Interviewer: The target is the E2 subunit of branched-chain alpha-keto acid dehydrogenase from Roseobacteraceae, possibly just one domain: MADEIEILGLGPHGLHLSLGPVTALAPKSLLEREMGTVTEARAMEWAAAQKTELEGALTTLINGGTPQAPFDEMTLETET

The starting binder is a nanobody, numbered sequentially along its chain: QVQLQESGGGLVQAGGSLKLSCTASGLTSDIALMGWFRQIARKKREFVASISWKGGKINYLDSVKGRFIISRDDAKNTLYLQMNSLKPEDTAVYYCAAIRVDTTGGSLSFSSYWGQGTQVTVSS

Structure prediction before any mutation:
């Protein structure tokens, strides 16, 4: 039973995260605003530092809402 | 503890319809999202549809959009999937899933649950 998010890694469209059965995307535009040049190492480090905030954002998405900035461009993924 | 029970699967000809049900029992008060996933033989389990319980936001896999309709009955803690215009490629075991979010004490606690699955077979 998962009790926190998992950071899956950087893909072509941004950083992928999961919580149990669902996945989410922090898109490249969000990452660029947060760290400038986006690399997997920087994205993973950023996500680890922001894990509590990312959990809050993912909770908002799961409840059908829009997360607060800087996470407002995050979405639940509809493709696997 | 949440228990999920799927029903409504079966054999149907292409072009036909089926309605799946998933009833949640146990500690259901904090369920935030429920959804349907499917396992096609020899492939990874894939997302089909979801609905957030609070906001009512609905998401669909692109290939089922317009053919499948997710809905809920809050009084019965039941999630539905109306599957129309079924195709052989929709053949799969369909699983119900739920995420509980508990904010007691100001901390987030997540729990995810899966049903046992129900077989849908679409013949040509």
């Amino acid at each position: 039973m998962a009790d926190e998010i998992e950071i899956l890694g950087l893909g072509p469209h941004g950083l992928h995260l999961s919580l149990g059965p669902v996945t989410a995307l922090a898109p490249k535009s969000l990452l660029e605003r947060e760290m400038g040049t986006v690399t997997e190492a920087r994205a993973m480090e950023w996500a680890a530092a922001q894990k509590t905030e990312l959990e809050g954002a993912l909770t908002t998405l799961i409840n059908g809402g829009t997360p607060q900035a800087p996470f407002d461009e995050m979405t639940l993924e509809t493709e696997t | 503890q949440v228990q999920l029970q799927e029903s409504g699967g079966g054999l149907v000809q292409a072009g036909g319809s089926l309605k799946l049900s998933c009833t949640a029992s146990g500690l259901t008060s904090d369920i935030a999202l429920m959804g349907w996933f499917r396992q096609i033989a020899r492939k990874k389990r894939e997302f089909v549809a979801s609905i957030s319980w609070k906001g009512g936001k609905i998401n669909y896999l692109d290939s089922v959009k317009g053919r499948f309709i997710i809905s809920r009955d809050d009084a019965k803690n039941t999630l539905y999937l109306q599957m129309n215009s079924l195709k052989p490629e929709d053949t799969a075991v369909y699983y119900c899933a739920a995420i509980r979010v508990d904010t007691t004490g100001g901390s987030l606690s997540f729990s995810s649950y899966w049903g046992q699955g129900t077989q849908v077979t679409v013949s040509s």

Where do they meet?

Designer: The target offers a helical face bearing Glu55, Thr59, Ile62 and Asn63, a neighbouring patch of Leu19, Pro21 and Val22, and loops around Asp3, Gly64 and Thr78. The nanobody covers these with its CDR loops and some framework. Every structure and binding verdict here comes from computation, with no measurement behind it.

Interviewer: Take A32N, in CDR1, where alanine grazes the target's Ile62 and Asn63. Stronger or weaker?

Designer: Weaker, the prediction suggests, with no reliable pose. So light a contact does little to explain why.

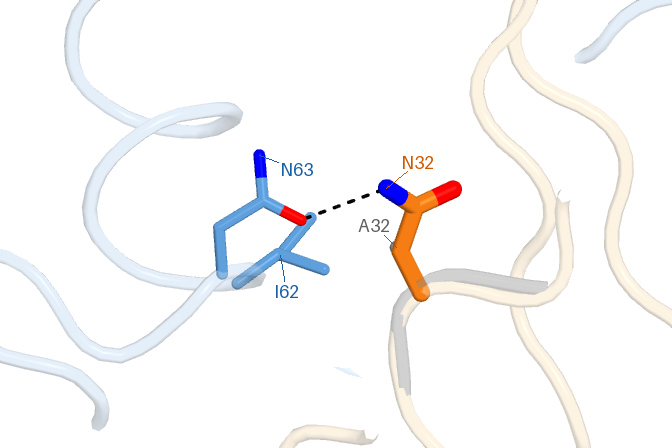
A32N beside target Ile62 and Asn63, with the old side chain gray, the new one orange and target residues blue. The close-ups each come from a single predicted structure, whose polar contacts are dashed; the description keeps to bonds found in a majority of the models.

Interviewer: Another candidate combines S52Q, I99P and F110W. Ser52 rests on the target's Asn63, Ile99 on Pro21, Val22 and Ile62, and Phe110 on Asp3, Leu19 and Glu55. What happens to complex formation?

Designer: It is predicted to be strongly disfavoured, and the placement is uncertain. Proline could distort CDR3 and the larger residues could crowd the site, but their effects can't be separated.

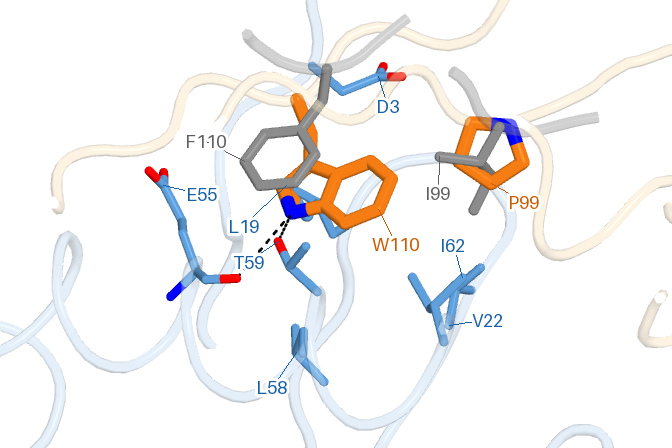
F110W and I99P near target Leu19, Val22, Glu55 and Ile62.

Interviewer: Do A32H, L108H and F110M enhance binding? Alongside Ala32 and Phe110, this changes CDR3's Leu108, which lies against the target's Glu55 and Thr59.

Designer: No, predicted binding drops sharply, without a dependable pose. Losing both leucine and phenylalanine may weaken CDR3's hydrophobic face, though His32 could contribute.

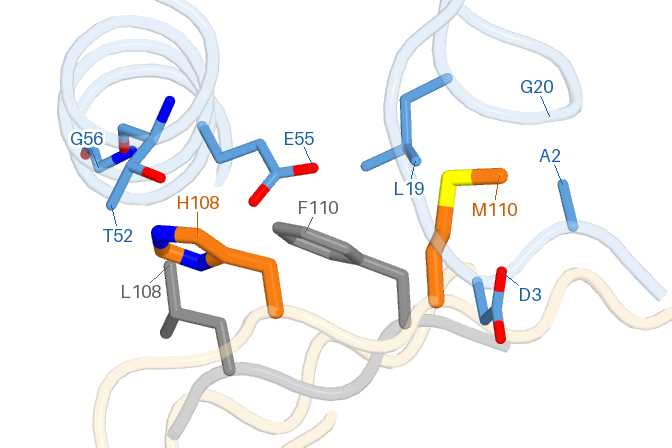
F110M and L108H, overlaid on the earlier pose, near target Asp3, Leu19 and Glu55.

Interviewer: In CDR1, Leu33 sits against the target's Ile62. Is L33T stronger or weaker?

Designer: Much weaker in the model, with no settled position. Threonine is shorter and more polar, so it probably covers that isoleucine poorly.

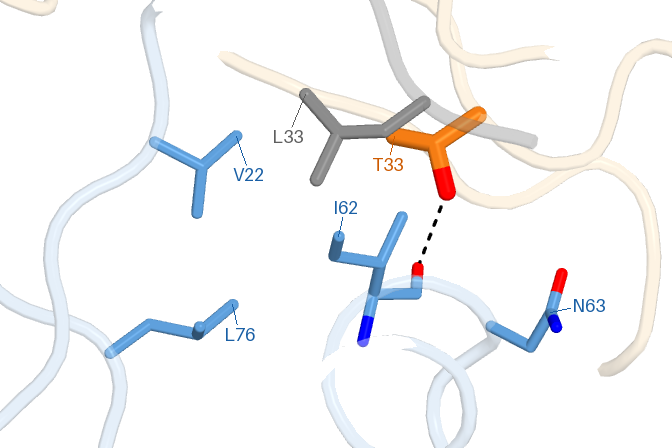
L33T near target Val22, Ile62 and Asn63.

Interviewer: Ser112 in CDR3 touches the target's Pro21. How does S112F affect complex formation?

Designer: It is predicted to be heavily disfavoured, and no clear pose emerges. Aromatic rings often stack well on proline, but the binder's Phe37 and Trp114 already contact this one, perhaps leaving no room.

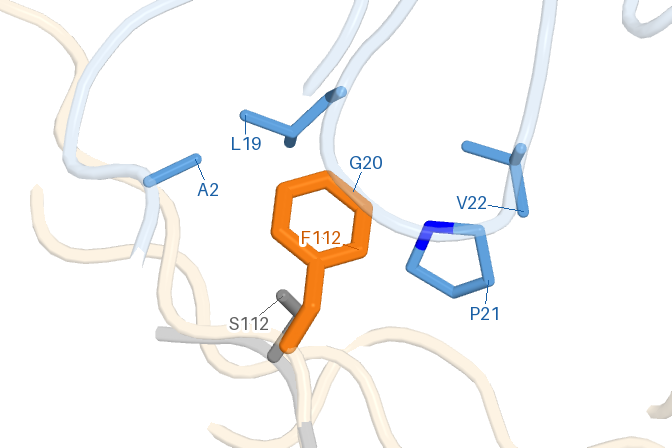
S112F, overlaid on the earlier pose, near target Leu19, Gly20 and Pro21.

Interviewer: Do I58T, T104D and F110I enhance binding? Ile58 and Thr104 have no consistent target contact, while Phe110 meets the target's Asp3, Leu19 and Glu55.

Designer: No, computed binding is greatly reduced and the arrangement is unresolved. The lost ring is a suspect, though the other mutations could alter loop shape.

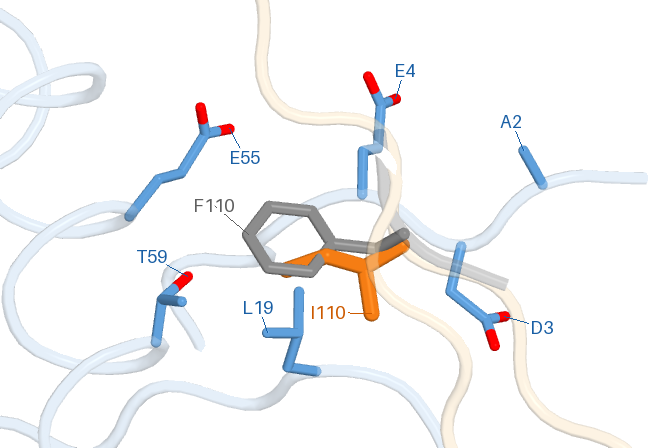
F110I near target Asp3, Leu19, Glu55 and Thr59.

Interviewer: Val101 in CDR3 only brushes the target's Thr59. Stronger or weaker with V101G?

Designer: Far weaker, the model suggests, with no trustworthy pose. That faint contact hardly accounts for it. Glycine may make the loop too flexible.

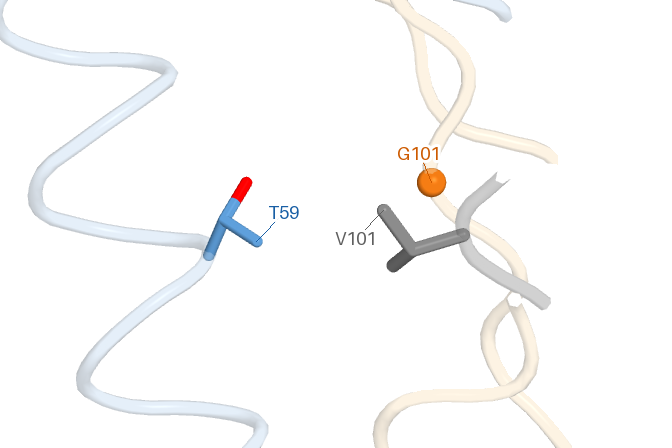
V101G, overlaid on the earlier pose, beside target Thr59.

Interviewer: And complex formation with V101D, replacing that same valine near Thr59?

Designer: It is predicted to be strongly disfavoured, again without a firm placement. Charge may be unwelcome on this acidic target, but a need for valine's hydrophobic bulk would explain both substitutions.

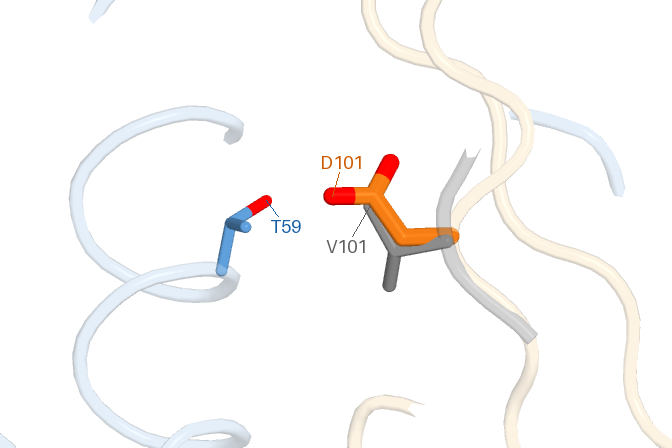
V101D, overlaid on the earlier pose, beside target Thr59.

Interviewer: Do L33I, A97Y and F110N enhance binding? The original residues contact the target's Ile62, Pro21 and Leu19 region, respectively.

Designer: No, expected binding falls steeply, and the pose is uncertain. Altered branching, added bulk and a lost ring could each disturb the packing.

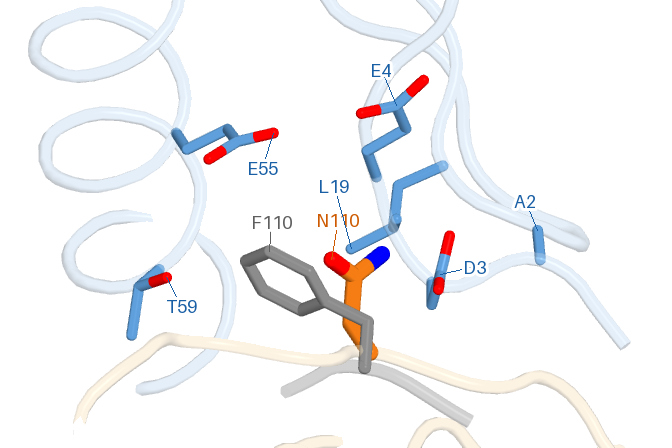
F110N, overlaid on the earlier pose, near target Asp3, Leu19 and Glu55.

Interviewer: This candidate joins F110N with S52N and K54T in CDR2. Ser52 rests on the target's Asn63, which Lys54 only skims. Stronger or weaker?

Designer: Much weaker by prediction, with no convincing pose. Asparagine seems a poor substitute for phenylalanine against the target's Leu19, but the CDR2 mutations may share responsibility.

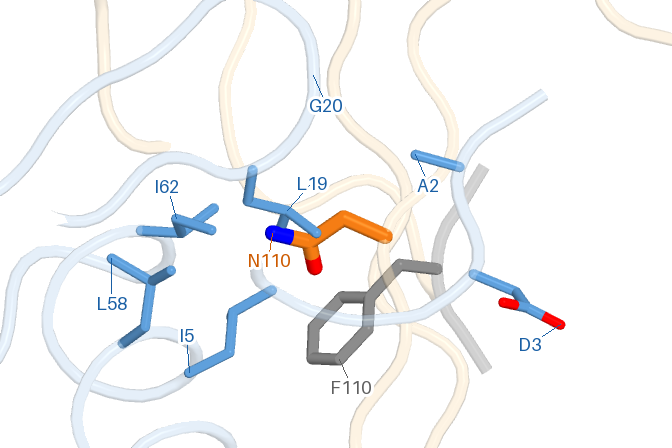
F110N, overlaid on the earlier pose, near target Asp3, Ile5 and Leu19.

Interviewer: What does F110I alone do to complex formation, given the ring's contacts with the target's Asp3, Leu19 and Glu55?

Designer: It is predicted to be strongly disfavoured, leaving the placement unclear. This mutation is damaging by itself, so hydrophobicity apparently isn't enough. The ring's flat shape and reach probably matter.

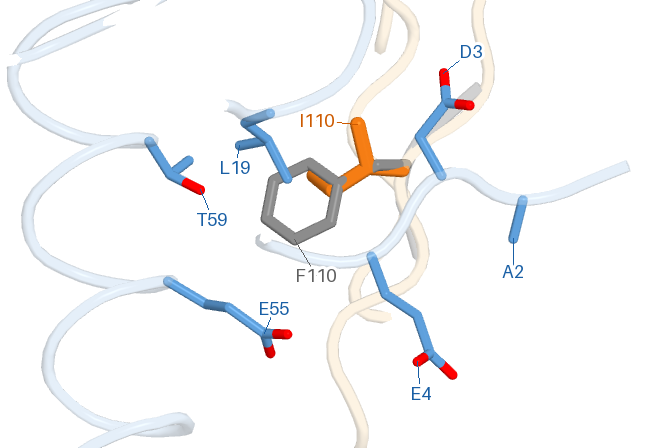
F110I near target Asp3, Glu4, Leu19 and Glu55.

Interviewer: Ile99 spans the target's Pro21, Val22 and Ile62. Does I99A enhance binding?

Designer: No, it reduces modelled binding and gives no reliable pose. Alanine is probably too short to bridge those hydrophobic residues.

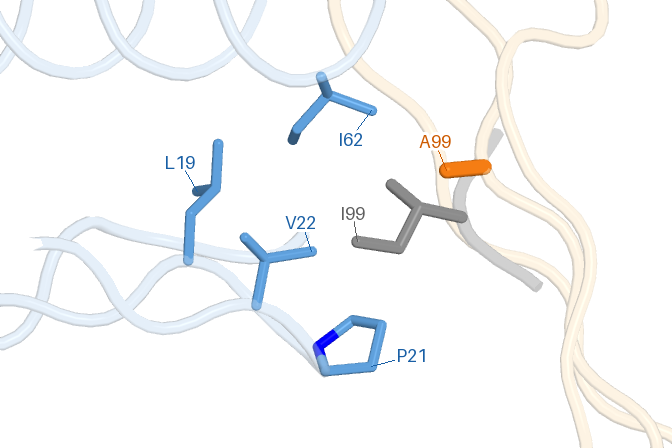
I99A near target Pro21, Val22 and Ile62.

Interviewer: The binder's Gly55, in CDR2, makes only glancing contact with the target's Asn63. Stronger or weaker with G55L?

Designer: Far stronger, the prediction suggests, making this the best design so far. Leu55 packs against the target's Asn63 and Gly64 and forms a backbone-to-backbone hydrogen bond with Asn63. The binder's Ser52 also gains a bond to that asparagine's backbone. Leucine probably covers exposed surface at the helix end while steadying CDR2.

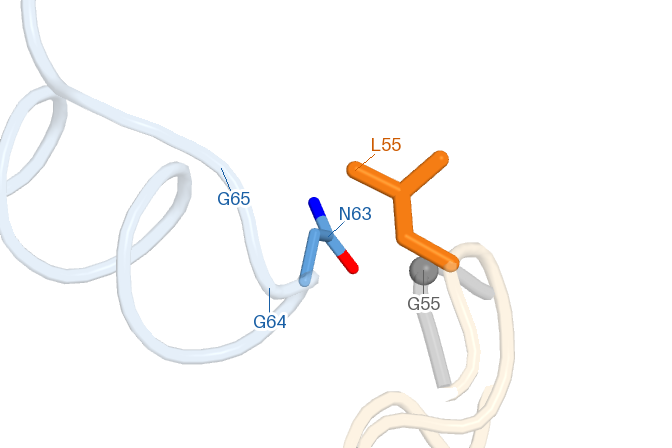
G55L beside target Asn63, Gly64 and Gly65.

Interviewer: Building on that, how do L55R, S107R and S112A affect complex formation? Leu55 covers the target's Asn63 and Gly64, Ser107 has no lasting contact, and Ser112 touches Pro21.

Designer: It is predicted to be heavily disfavoured, with no settled pose. Arginines might seem suited to an acidic target, but this combination sacrifices the leucine's packing. That is a plausible cause, though not an isolated one.

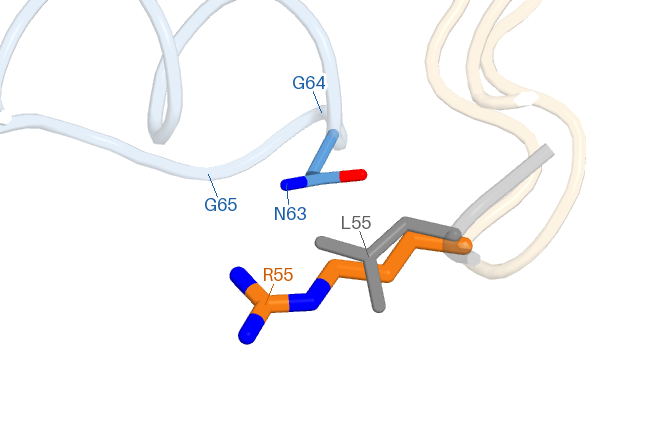
L55R beside target Asn63, Gly64 and Gly65.

Interviewer: With Leu55 retained, does A32N enhance binding? Ala32 still just grazes the target's Ile62 and Asn63.

Designer: No, predicted binding declines. Asn32 hydrogen-bonds to the target's Asn63, but the binder's Ser52 switches from that residue's backbone to those of Ile62 and Gly64. Val101 also replaces Leu108 against the target's Thr59. The new bond may not repay the rearrangement.

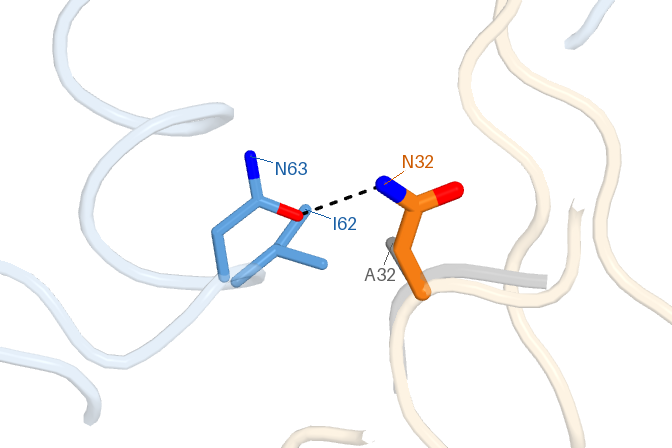
A32N beside target Ile62 and Asn63.

Interviewer: On the best design so far, F110Y adds a hydroxyl to the ring contacting the target's Asp3, Leu19 and Glu55. Stronger or weaker?

Designer: Much weaker in the model. Tyr110 packs on the target's Asp3 and Leu19, and hydrogen-bonds to Thr59 and the backbone of Glu55, while its own backbone pairs with Asp3's. However, the binder's Leu55 loses its backbone bond to Asn63. Accommodating the hydroxyl may shift the binder unfavourably.

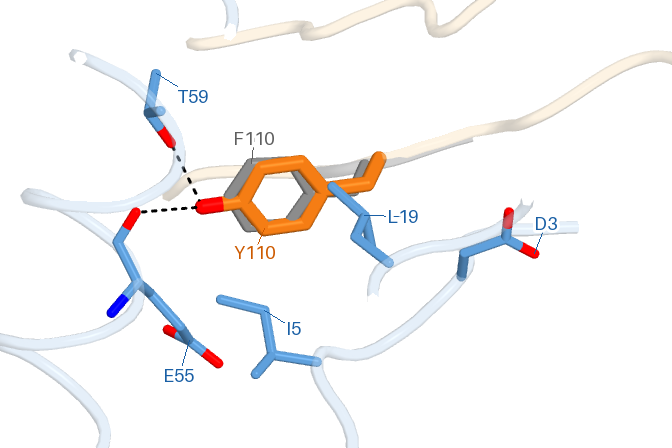
F110Y near target Asp3, Leu19, Glu55 and Thr59.

Interviewer: What about complex formation with A32N, S52A and F110Y together on the Leu55 design? Ser52 packs on the target's Asn63 and bonds to its backbone, while Ala32 and Phe110 start as before.

Designer: It is predicted to be favoured, so all three carry forward. Asn32 hydrogen-bonds to the target's Asn63, and Ala52 keeps the packing there. Tyr110 lies on Asp3, Leu19 and Gly20, with a backbone hydrogen bond to Asp3. The binder's Asp62 gains hydrogen bonds to Thr78, and Val101 reaches Leu19. Meanwhile, Leu55 loses its backbone bond, Asn59 leaves the target's Thr78, and Ala97 leaves Pro21.

Removing serine's hydroxyl may permit a fit that suits Asn32 and Tyr110, each unfavourable alone. S52A never appears by itself, though, so the credit belongs to the combination.

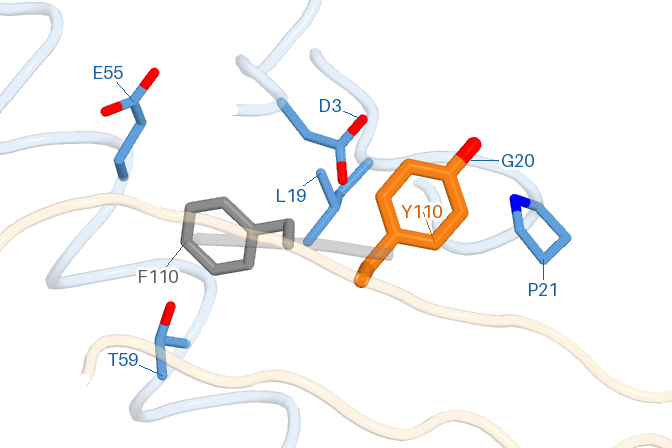
F110Y near target Asp3, Leu19, Gly20 and Pro21.

Interviewer: Which design is best overall?

Designer: The one carrying A32N, S52A, G55L and F110Y: QVQLQESGGGLVQAGGSLKLSCTASGLTSDINLMGWFRQIARKKREFVASIAWKLGKINYLDSVKGRFIISRDDAKNTLYLQMNSLKPEDTAVYYCAAIRVDTTGGSLSYSSYWGQGTQVTVSS

It is predicted to bind far better than the starting nanobody, with moderate confidence in the interface.

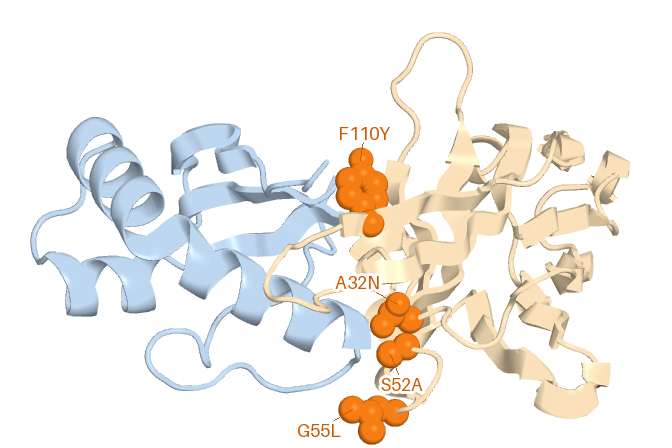
The whole final complex, with the target pale blue, the binder pale orange and changed side chains as orange spheres.

Interviewer: What does this target want from a binder?

Designer: The predictions favour a hydrophobic centre, with the binder's Leu33 on the target's Ile62, Ile99 on Pro21 and Val22, and Val101 against Leu19, Thr59 and Ile62. Phe37, a small Ser112 and Trp114 surround the target's Pro21, while Leu108 and an aromatic residue at 110 cover its Asp3 and Leu19.

At the helix end, they favour leucine at binder position 55, against the target's Gly64. Asn32, bonding to the target's Asn63, and Tyr110 are favoured only together with Ala52. At the edge, the binder's Asp62 bonds to Thr78, though it sits near the like-charged Glu79.

The predictions argue against shrinking the hydrophobic side chains at 33, 99 or 101, adding charge at 101, placing a bulky ring at 112, or removing the ring at 110. Extra hydrogen bonds alone are no guarantee of better predicted binding, since the surrounding packing apparently has to accommodate them.